Q: The target is a YbaB/EbfC family DNA-binding protein from Mycobacteriales.

Target sequence: MAVIHPDVKNTLLYADTVHDHLLSTIEKMRALAAEGISEDKDIAVKVDMNGQLADLWLKPGILDSKTAAEIAKEITRLVTTAGQQNADQVAELFRAAHELPDFDAVVAAHGSGDTTEPAPKAQADKLRV

Starting minibinder: GERLMELIREFFRGFREFLRRAGEWVRAWERASRSRRADVFERMFSAAEAIADFVERKGEELLEEALREAA

Predicted structure:
């Protein structure tokens, strides 16, 4: 097994950790859904990323049990709730993407090789902006 | 050698620049009107993919150079 410079090893460890984190975040973004269904399961909505109504379903015969005003109020509630849920999910995913692992923590968790000495202070300072 | 240290510096310089730009896109999302949020989301999504690609490419370059110098 070739002996690799400790700074190279630590950088590769960090890159792998960050890469896995970013791929996981990307998969969660692809899985986002913004749908709502009424408690009676007679009204369903989909909203787009702008929180606008993209699709609406009304159970056949709904006017036998609900007035037009009740239906309109429930549609409004469902769209507002689904839009807020989508916005909350997006905000959380982007917050998580910015909270990347700390370099020193990743290195400490995986340890150094048997021949590795602690990184020089100057090298650690170069990792800061 | 010098080449390895240059590659390490390039990785962290590029990575820090991507993080700065990602912060700008989060702020753009927060300021976006409802009619613009889908467009901002697509830019943020593309940015996340670009960072992942950058990290992968630079990691491969660093590993290849490290193996060349160890040989």
């Amino acid at each position: 097994m070739a002996v690799i410079h400790p700074d190279v090893k630590n950088t590769l460890l960090y890159a792998d950790t960050v890469h896995d984190h970013l791929l996981s975040t990307i998969e969660k973004m692809r899985a986002l859904a913004a749908e709502g269904i009424s408690e009676d399961k007679d009204i369903a909505v989909k909203v787009d990323m702008n929180g606008q109504l993209a699709d609406l379903w009304l159970k056949p015969g709904i006017l036998d049990s609900k007035t037009a005003a009740e239906i309109a109020k429930e549609i409004t509630r469902l769209v507002t709730t689904a839009g807020q849920q989508n916005a909350d999910q997006v905000a959380e995913l982007f917050r998580a993407a910015h909270e990347l692992p700390d370099f020193d923590a990743v290195v400490a968790a995986h340890g150094s090789g048997d021949t590795t000495e602690p990184a020089p202070k100057a090298q650690a300072d170069k990792l800061r902006v | 050698g010098e080449r390895l240290m240059e590659l390490i510096r390039e990785f962290f310089r590029g990575f820090r620049e991507f993080l700065r730009r990602a912060g700008e896109w989060v702020r753009a999302w927060e300021r976006a009107s409802r009619s613009r949020r889908a467009d901002v989301f697509e830019r943020m999504f593309s940015a996340a993919e670009a960072i992942a690609d950058f990290v992968e490419r630079k990691g491969e370059e660093l590993l290849e150079e490290a193996l060349r110098e160890a040989a």

A: All structures and binding outcomes here are computed predictions, not laboratory measurements.

Q: Is the F15E mutant, changed in the binder's first helix, predicted to bind worse than the starting design?

A: No, far better, and it becomes the baseline. With Phe15, the binder has no reliable placement on the target. Glu15 hydrogen-bonds to target Tyr14, rests against Tyr14 and Leu100, and forms a salt bridge with Arg128. These polar interactions, unavailable to phenylalanine, probably help fix the binder's position.

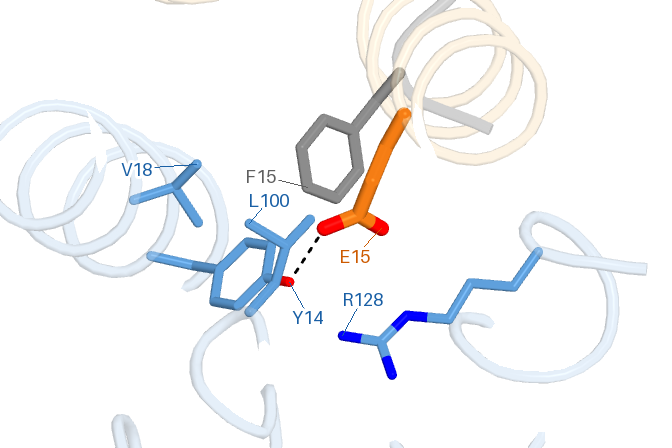
F15E, with the old side chain gray, the new one orange, and target Tyr14, Val18, Leu100 and Arg128 blue. In every panel, a dashed line is a polar contact in that particular model; a bond that most other predictions lack is treated as absent in the text.

Q: Binder Glu56, in the second helix, lies against target His19. Is E56S harmful or helpful to the modelled complex?

A: Harmful, so Glu56 stays. Serine hardly reaches His19, and binder Phe18 loses contact with target Leu100. The position seems to need a longer side chain.

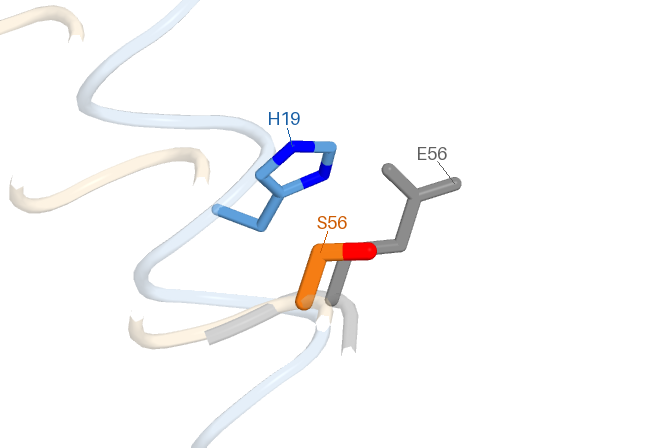
E56S beside target His19.

Q: Ala48, also in the binder's second helix, touches target Ile26. Does A48I sacrifice predicted binding strength?

A: No, it improves, and A48I joins the baseline. Isoleucine keeps target Ile26 and adds Met29, Phe94 and Ala97, apparently filling a hydrophobic space that alanine leaves open.

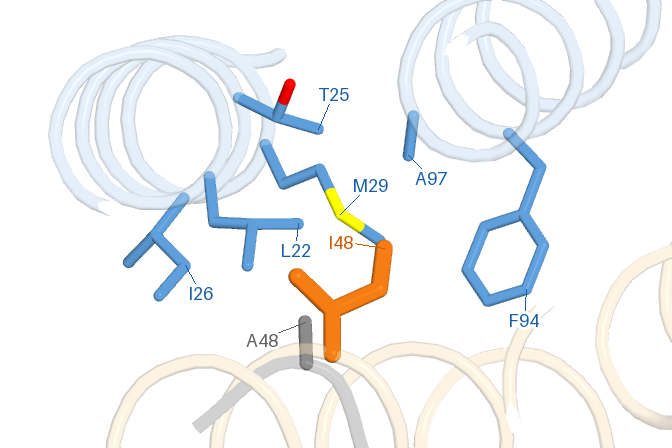
A48I among target Leu22, Thr25, Ile26, Met29, Phe94 and Ala97.

Q: First-helix Trp29 contacts target Met49, Ala87, Val90 and Ala91, and hydrogen-bonds to the Ala87 backbone. Is W29F expected to bind worse than the baseline?

A: Yes, worse, so tryptophan stays. Phenylalanine contacts target Val90, Ala91 and Phe94 but loses Met49 and Ala87. It lacks the indole NH that donates the hydrogen bond, which may explain the decline despite a new salt bridge from binder Glu30 to target Arg95.

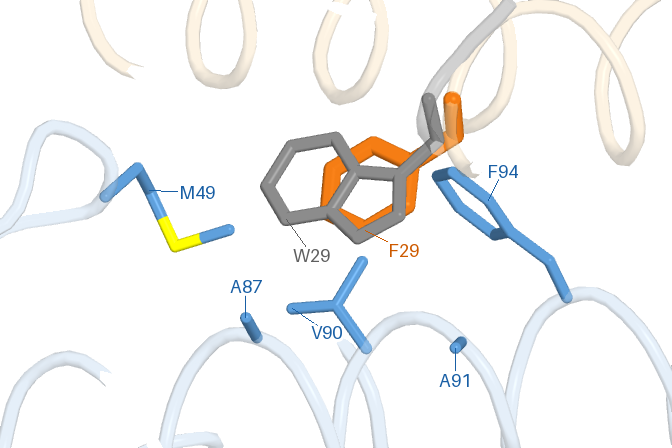
W29F with target Met49, Ala87, Val90, Ala91 and Phe94.

Q: Second-helix Phe45 sits against target Ile26, Met29 and Arg30. Does F45W harm or help the predicted complex?

A: Neither; it is roughly neutral and is not kept. Tryptophan holds target Met29 and Arg30 but loses Ile26, and binder Glu49 loses its salt bridge to Arg30. The larger ring seems to fit without adding anything useful.

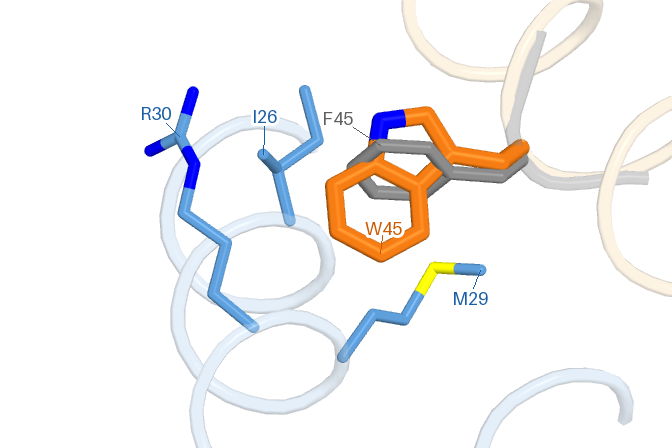
F45W next to target Ile26, Met29 and Arg30.

Q: First-helix Phe12 touches target Tyr14, Phe103, Ala124 and Leu127. Does F12L give up binding strength?

A: Yes, predicted strength falls sharply, and Phe12 stays. The mutant cannot be placed on the target with confidence. Lost aromatic packing is a tempting explanation, but there are no dependable new contacts to check it against.

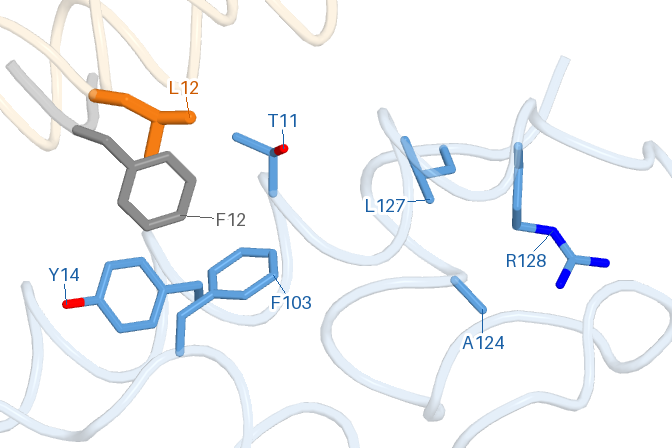
F12L with target Thr11, Tyr14, Phe103, Ala124, Leu127 and Arg128.

Q: Met5, early in the first helix, only grazes target Gln123. Is M5Q a worse binder than the baseline?

A: No, they are predicted to be comparable, and the baseline stands. Glutamine brushes target Leu127, while binder Arg16 loses contact with target Arg128. Position 5 probably contributes little with either side chain.

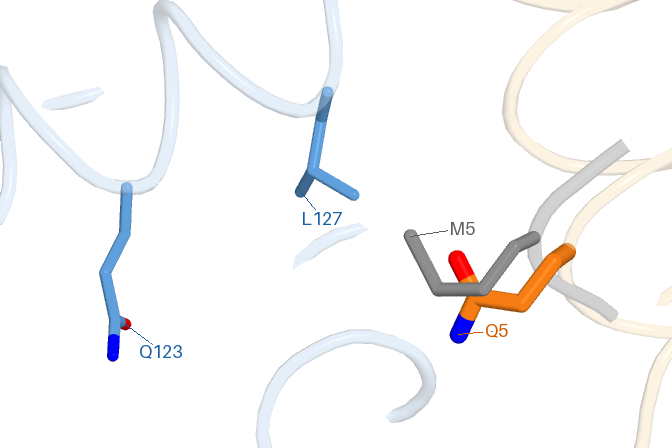
M5Q near target Gln123 and Leu127.

Q: Second-helix Gly59 has only slight contact with target Leu12. Is G59A harmful or helpful?

A: Neither, in the prediction, so it is not adopted. Alanine lightly touches target Leu12 and Ala15. Binder Phe12 gains target Thr11, while binder Val55 loses target Val18. Alanine generally suits helices better than glycine, but its methyl seems to add little here.

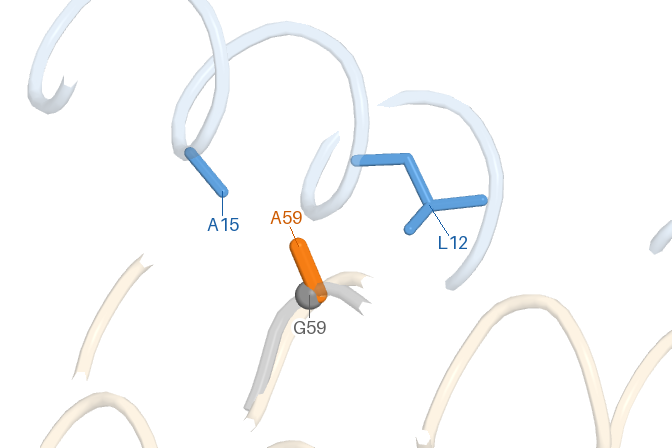
G59A beside target Leu12 and Ala15.

Q: Second-helix Arg37 makes a backbone hydrogen bond with target Asn50. Does R37Q cost predicted binding strength?

A: Yes, so Arg37 stays. Glutamine only skims target Met49 and Asn50, and the hydrogen bond is gone. Binder Arg9 and Arg16 also lose target Leu127 and Arg128, respectively. Since the bond involves backbone, arginine may matter indirectly, by positioning this end of the helix.

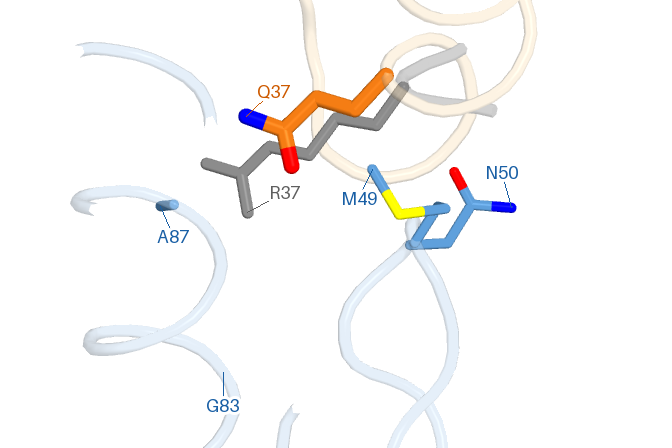
R37Q with target Met49, Asn50, Gly83 and Ala87.

Q: First-helix Ala22 rests on target His98. Is the A22V mutant worse at binding?

A: No, its computed binding is about the same, and alanine stays. Valine still rests on His98. Binder Phe12 gains target Thr11, and binder Arg16 loses target Arg128. The added bulk finds no new partner, which may be why it brings no benefit.

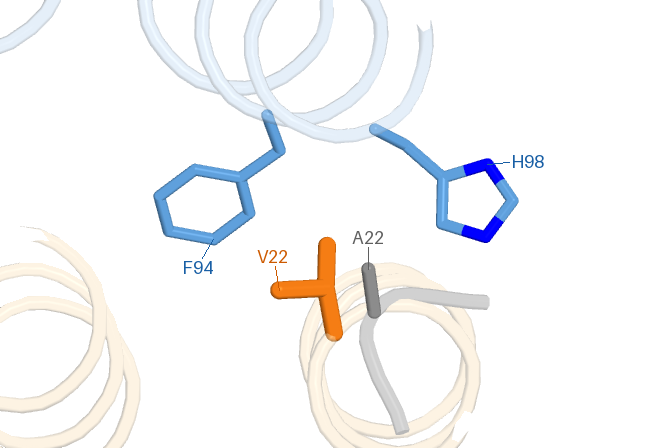
A22V near target Phe94 and His98.

Q: Trp25, in the same helix, leans on target Phe94. Does W25L hurt or help the modelled complex?

A: It helps, and the baseline becomes F15E/A48I/W25L. Leucine scarcely contacts Phe94. Binder Phe18 gains target Ala97, while binder Glu49 loses target Ile26. These contacts do not clearly explain the gain, though removing a bulky ring might let neighbours settle better.

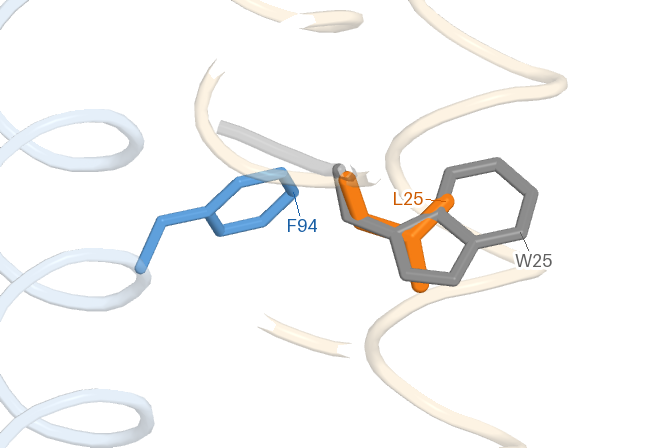
W25L beside target Phe94.

Q: First-helix Phe11 packs against target Tyr14 and Ala15. Does F11I sacrifice binding strength?

A: Yes, predicted binding weakens, so Phe11 stays. Isoleucine loses both partners and just grazes target Thr11. Binder Leu4 and Val55 lose target Val8 and His19, respectively, and binder Arg37 loses its hydrogen bond, although binder Glu49 regains target Ile26. A shorter, branched side chain probably cannot cover the surface the ring does.

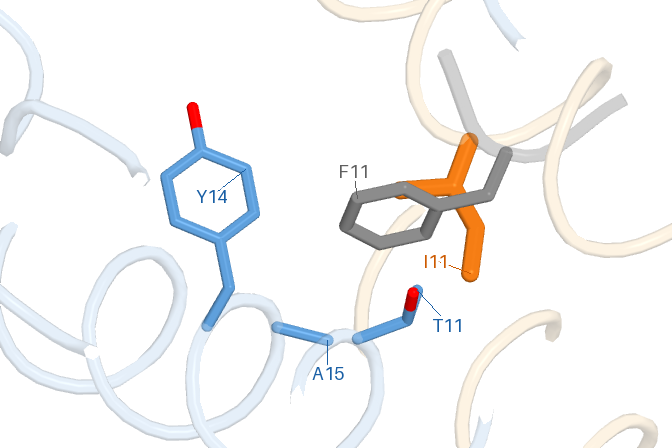
F11I with target Thr11, Tyr14 and Ala15.

Q: Back at binder Arg37, with its backbone hydrogen bond to target Asn50, is R37Y predicted to bind worse than the baseline?

A: Yes, far worse, and it is discarded. No trustworthy bound arrangement emerges, so contacts cannot explain the size of the drop. Glutamine and tyrosine both remove a positive charge, suggesting that arginine's charge or flexible reach matters here.

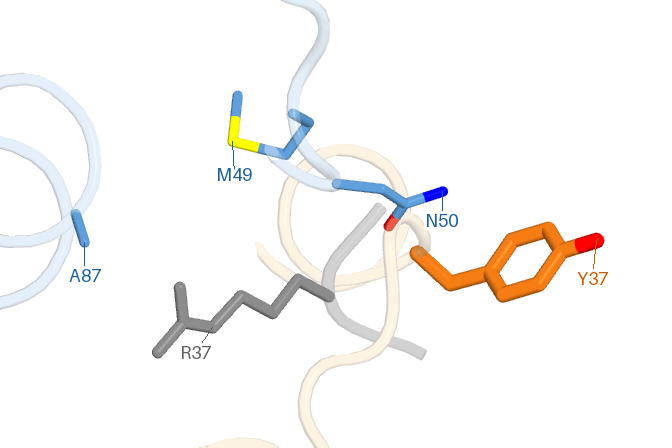
R37Y laid onto the baseline's pose, with target Met49, Asn50 and Ala87.

Q: Second-helix Ile51 touches target Leu22. Is I51F harmful or helpful to the predicted complex?

A: Helpful, and it is carried forward. Phenylalanine keeps target Leu22 and reaches Val18 and Leu100, plausibly bridging hydrophobic residues from two stretches of the target. Binder Val26 and Glu49 gain target Arg95 and Ile26, respectively, while binder Phe18 loses target Ala97.

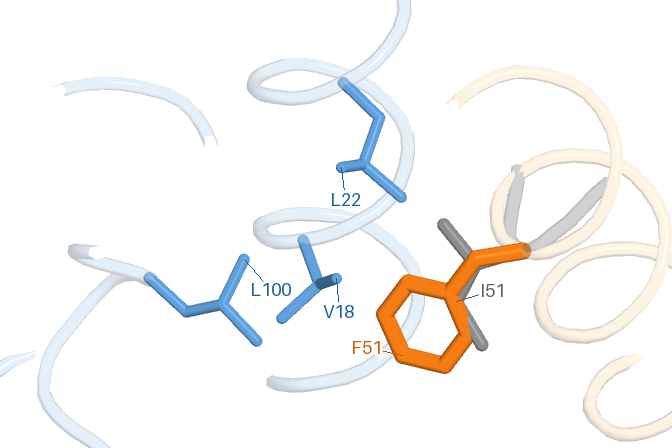
I51F among target Val18, Leu22 and Leu100.

Q: Binder Phe45 still contacts target Ile26, Met29 and Arg30. Does F45L give up binding strength?

A: No, predicted strength is preserved, though the baseline keeps phenylalanine. Leucine holds the same partners, and binder Met44 gains target Met29. Together with F45W, this suggests that various sizeable hydrophobic side chains serve here.

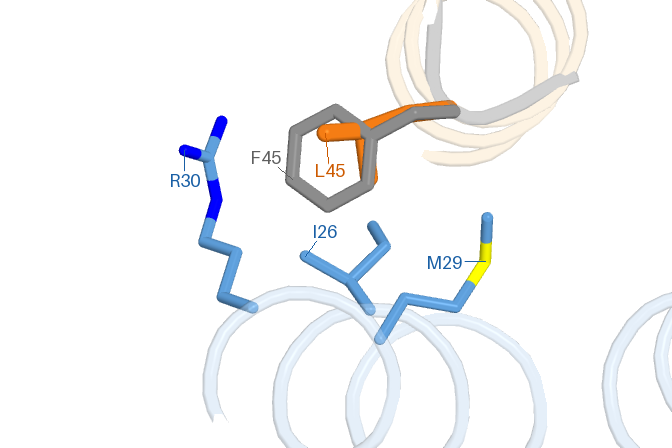
F45L next to target Ile26, Met29 and Arg30.

Q: Second-helix Ala38 nestles against target Met49 and makes a backbone hydrogen bond with Asn50. Is A38V worse at binding?

A: Yes, it is predicted to be worse, so Ala38 stays. Valine touches target Asn50 but loses both the hydrogen bond and Met49. Binder Trp29 also loses Met49, and binder Val26 loses target Arg95. The branched side chain probably crowds a close-fitting spot.

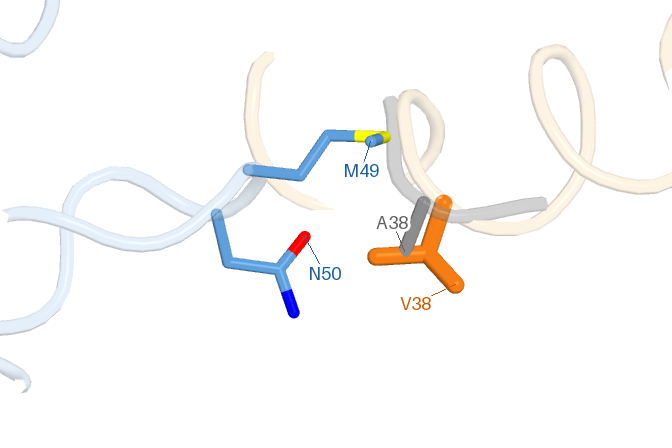
A38V beside target Met49 and Asn50.

Q: Binder Phe12 now touches target Thr11, Tyr14 and Phe103. Does F12Q harm or help the modelled complex?

A: Neither; it is roughly neutral, and the baseline is unchanged. Glutamine makes no consistent target contact, so the ring appears dispensable in this design. Lost aromatic packing alone is therefore a poor explanation for F12L. The baselines differ by W25L/I51F, but the contacts do not account for the contrast.

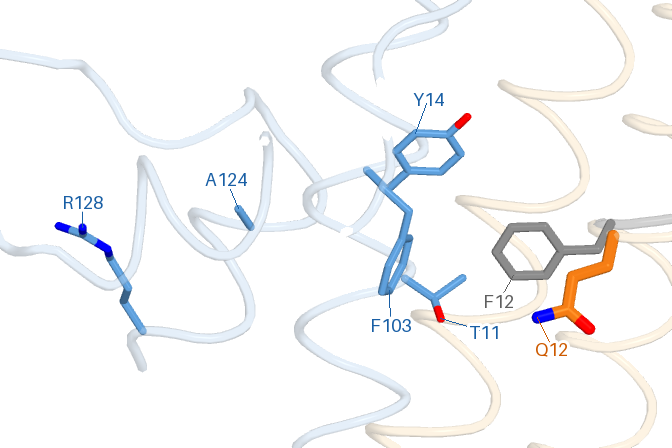
F12Q with target Thr11, Tyr14, Phe103, Ala124 and Arg128.

Q: Which design comes out best overall?

A: F15E/A48I/W25L/I51F, which has a confidently modelled interface and is predicted to bind far better than the start.

Its sequence: GERLMELIREFFRGEREFLRRAGELVRAWERASRSRRADVFERMFSAIEAFADFVERKGEELLEEALREAA

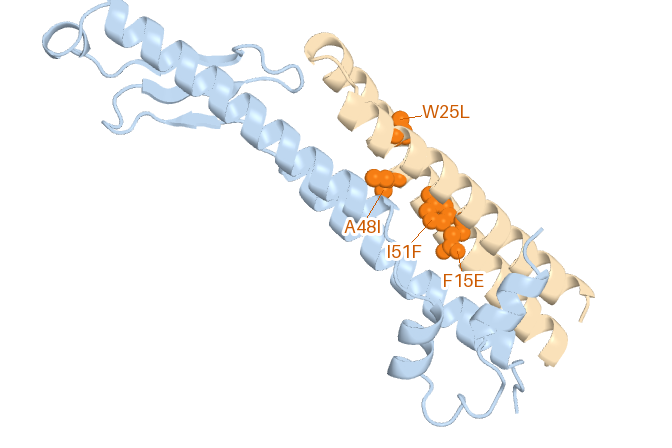
The whole final complex, with the target pale blue, the binder pale orange, and side chains that differ from the start as orange spheres.

Q: What does this target want from a binder?

A: The predictions favor two helices presenting a broad hydrophobic face with a few well-placed polar groups. On the first helix, they favor glutamate at 15 for target Tyr14, an aromatic ring at 11 for target Tyr14 and Ala15, and tryptophan at 29 for the target's Ala87 backbone. Glu15 keeps its hydrogen bond in the final complex but not its salt bridge, so the hydrogen bond looks the more durable feature.

On the second helix, they favor substantial hydrophobic side chains: Ile48 against target Leu22, Ile26, Met29 and Ala97, and Phe51 against target Val18, Leu22 and Leu100. Binder Phe41 also sits in a hydrophobic cluster, though no mutant tests it. Glutamate is preferred to serine at 56, facing target His19, while arginine at 37 and a small alanine at 38 suit the region around target Met49 and Asn50.

Size helps only in certain places. Leucine is favored over tryptophan at binder position 25, position 45 accepts leucine, phenylalanine or tryptophan, and the mutations at 5, 22 and 59 make little difference. The predictions argue against trimming the side chains at 11, 29 or 56, enlarging Ala38, replacing Arg37 with glutamine or tyrosine, and putting leucine at 12.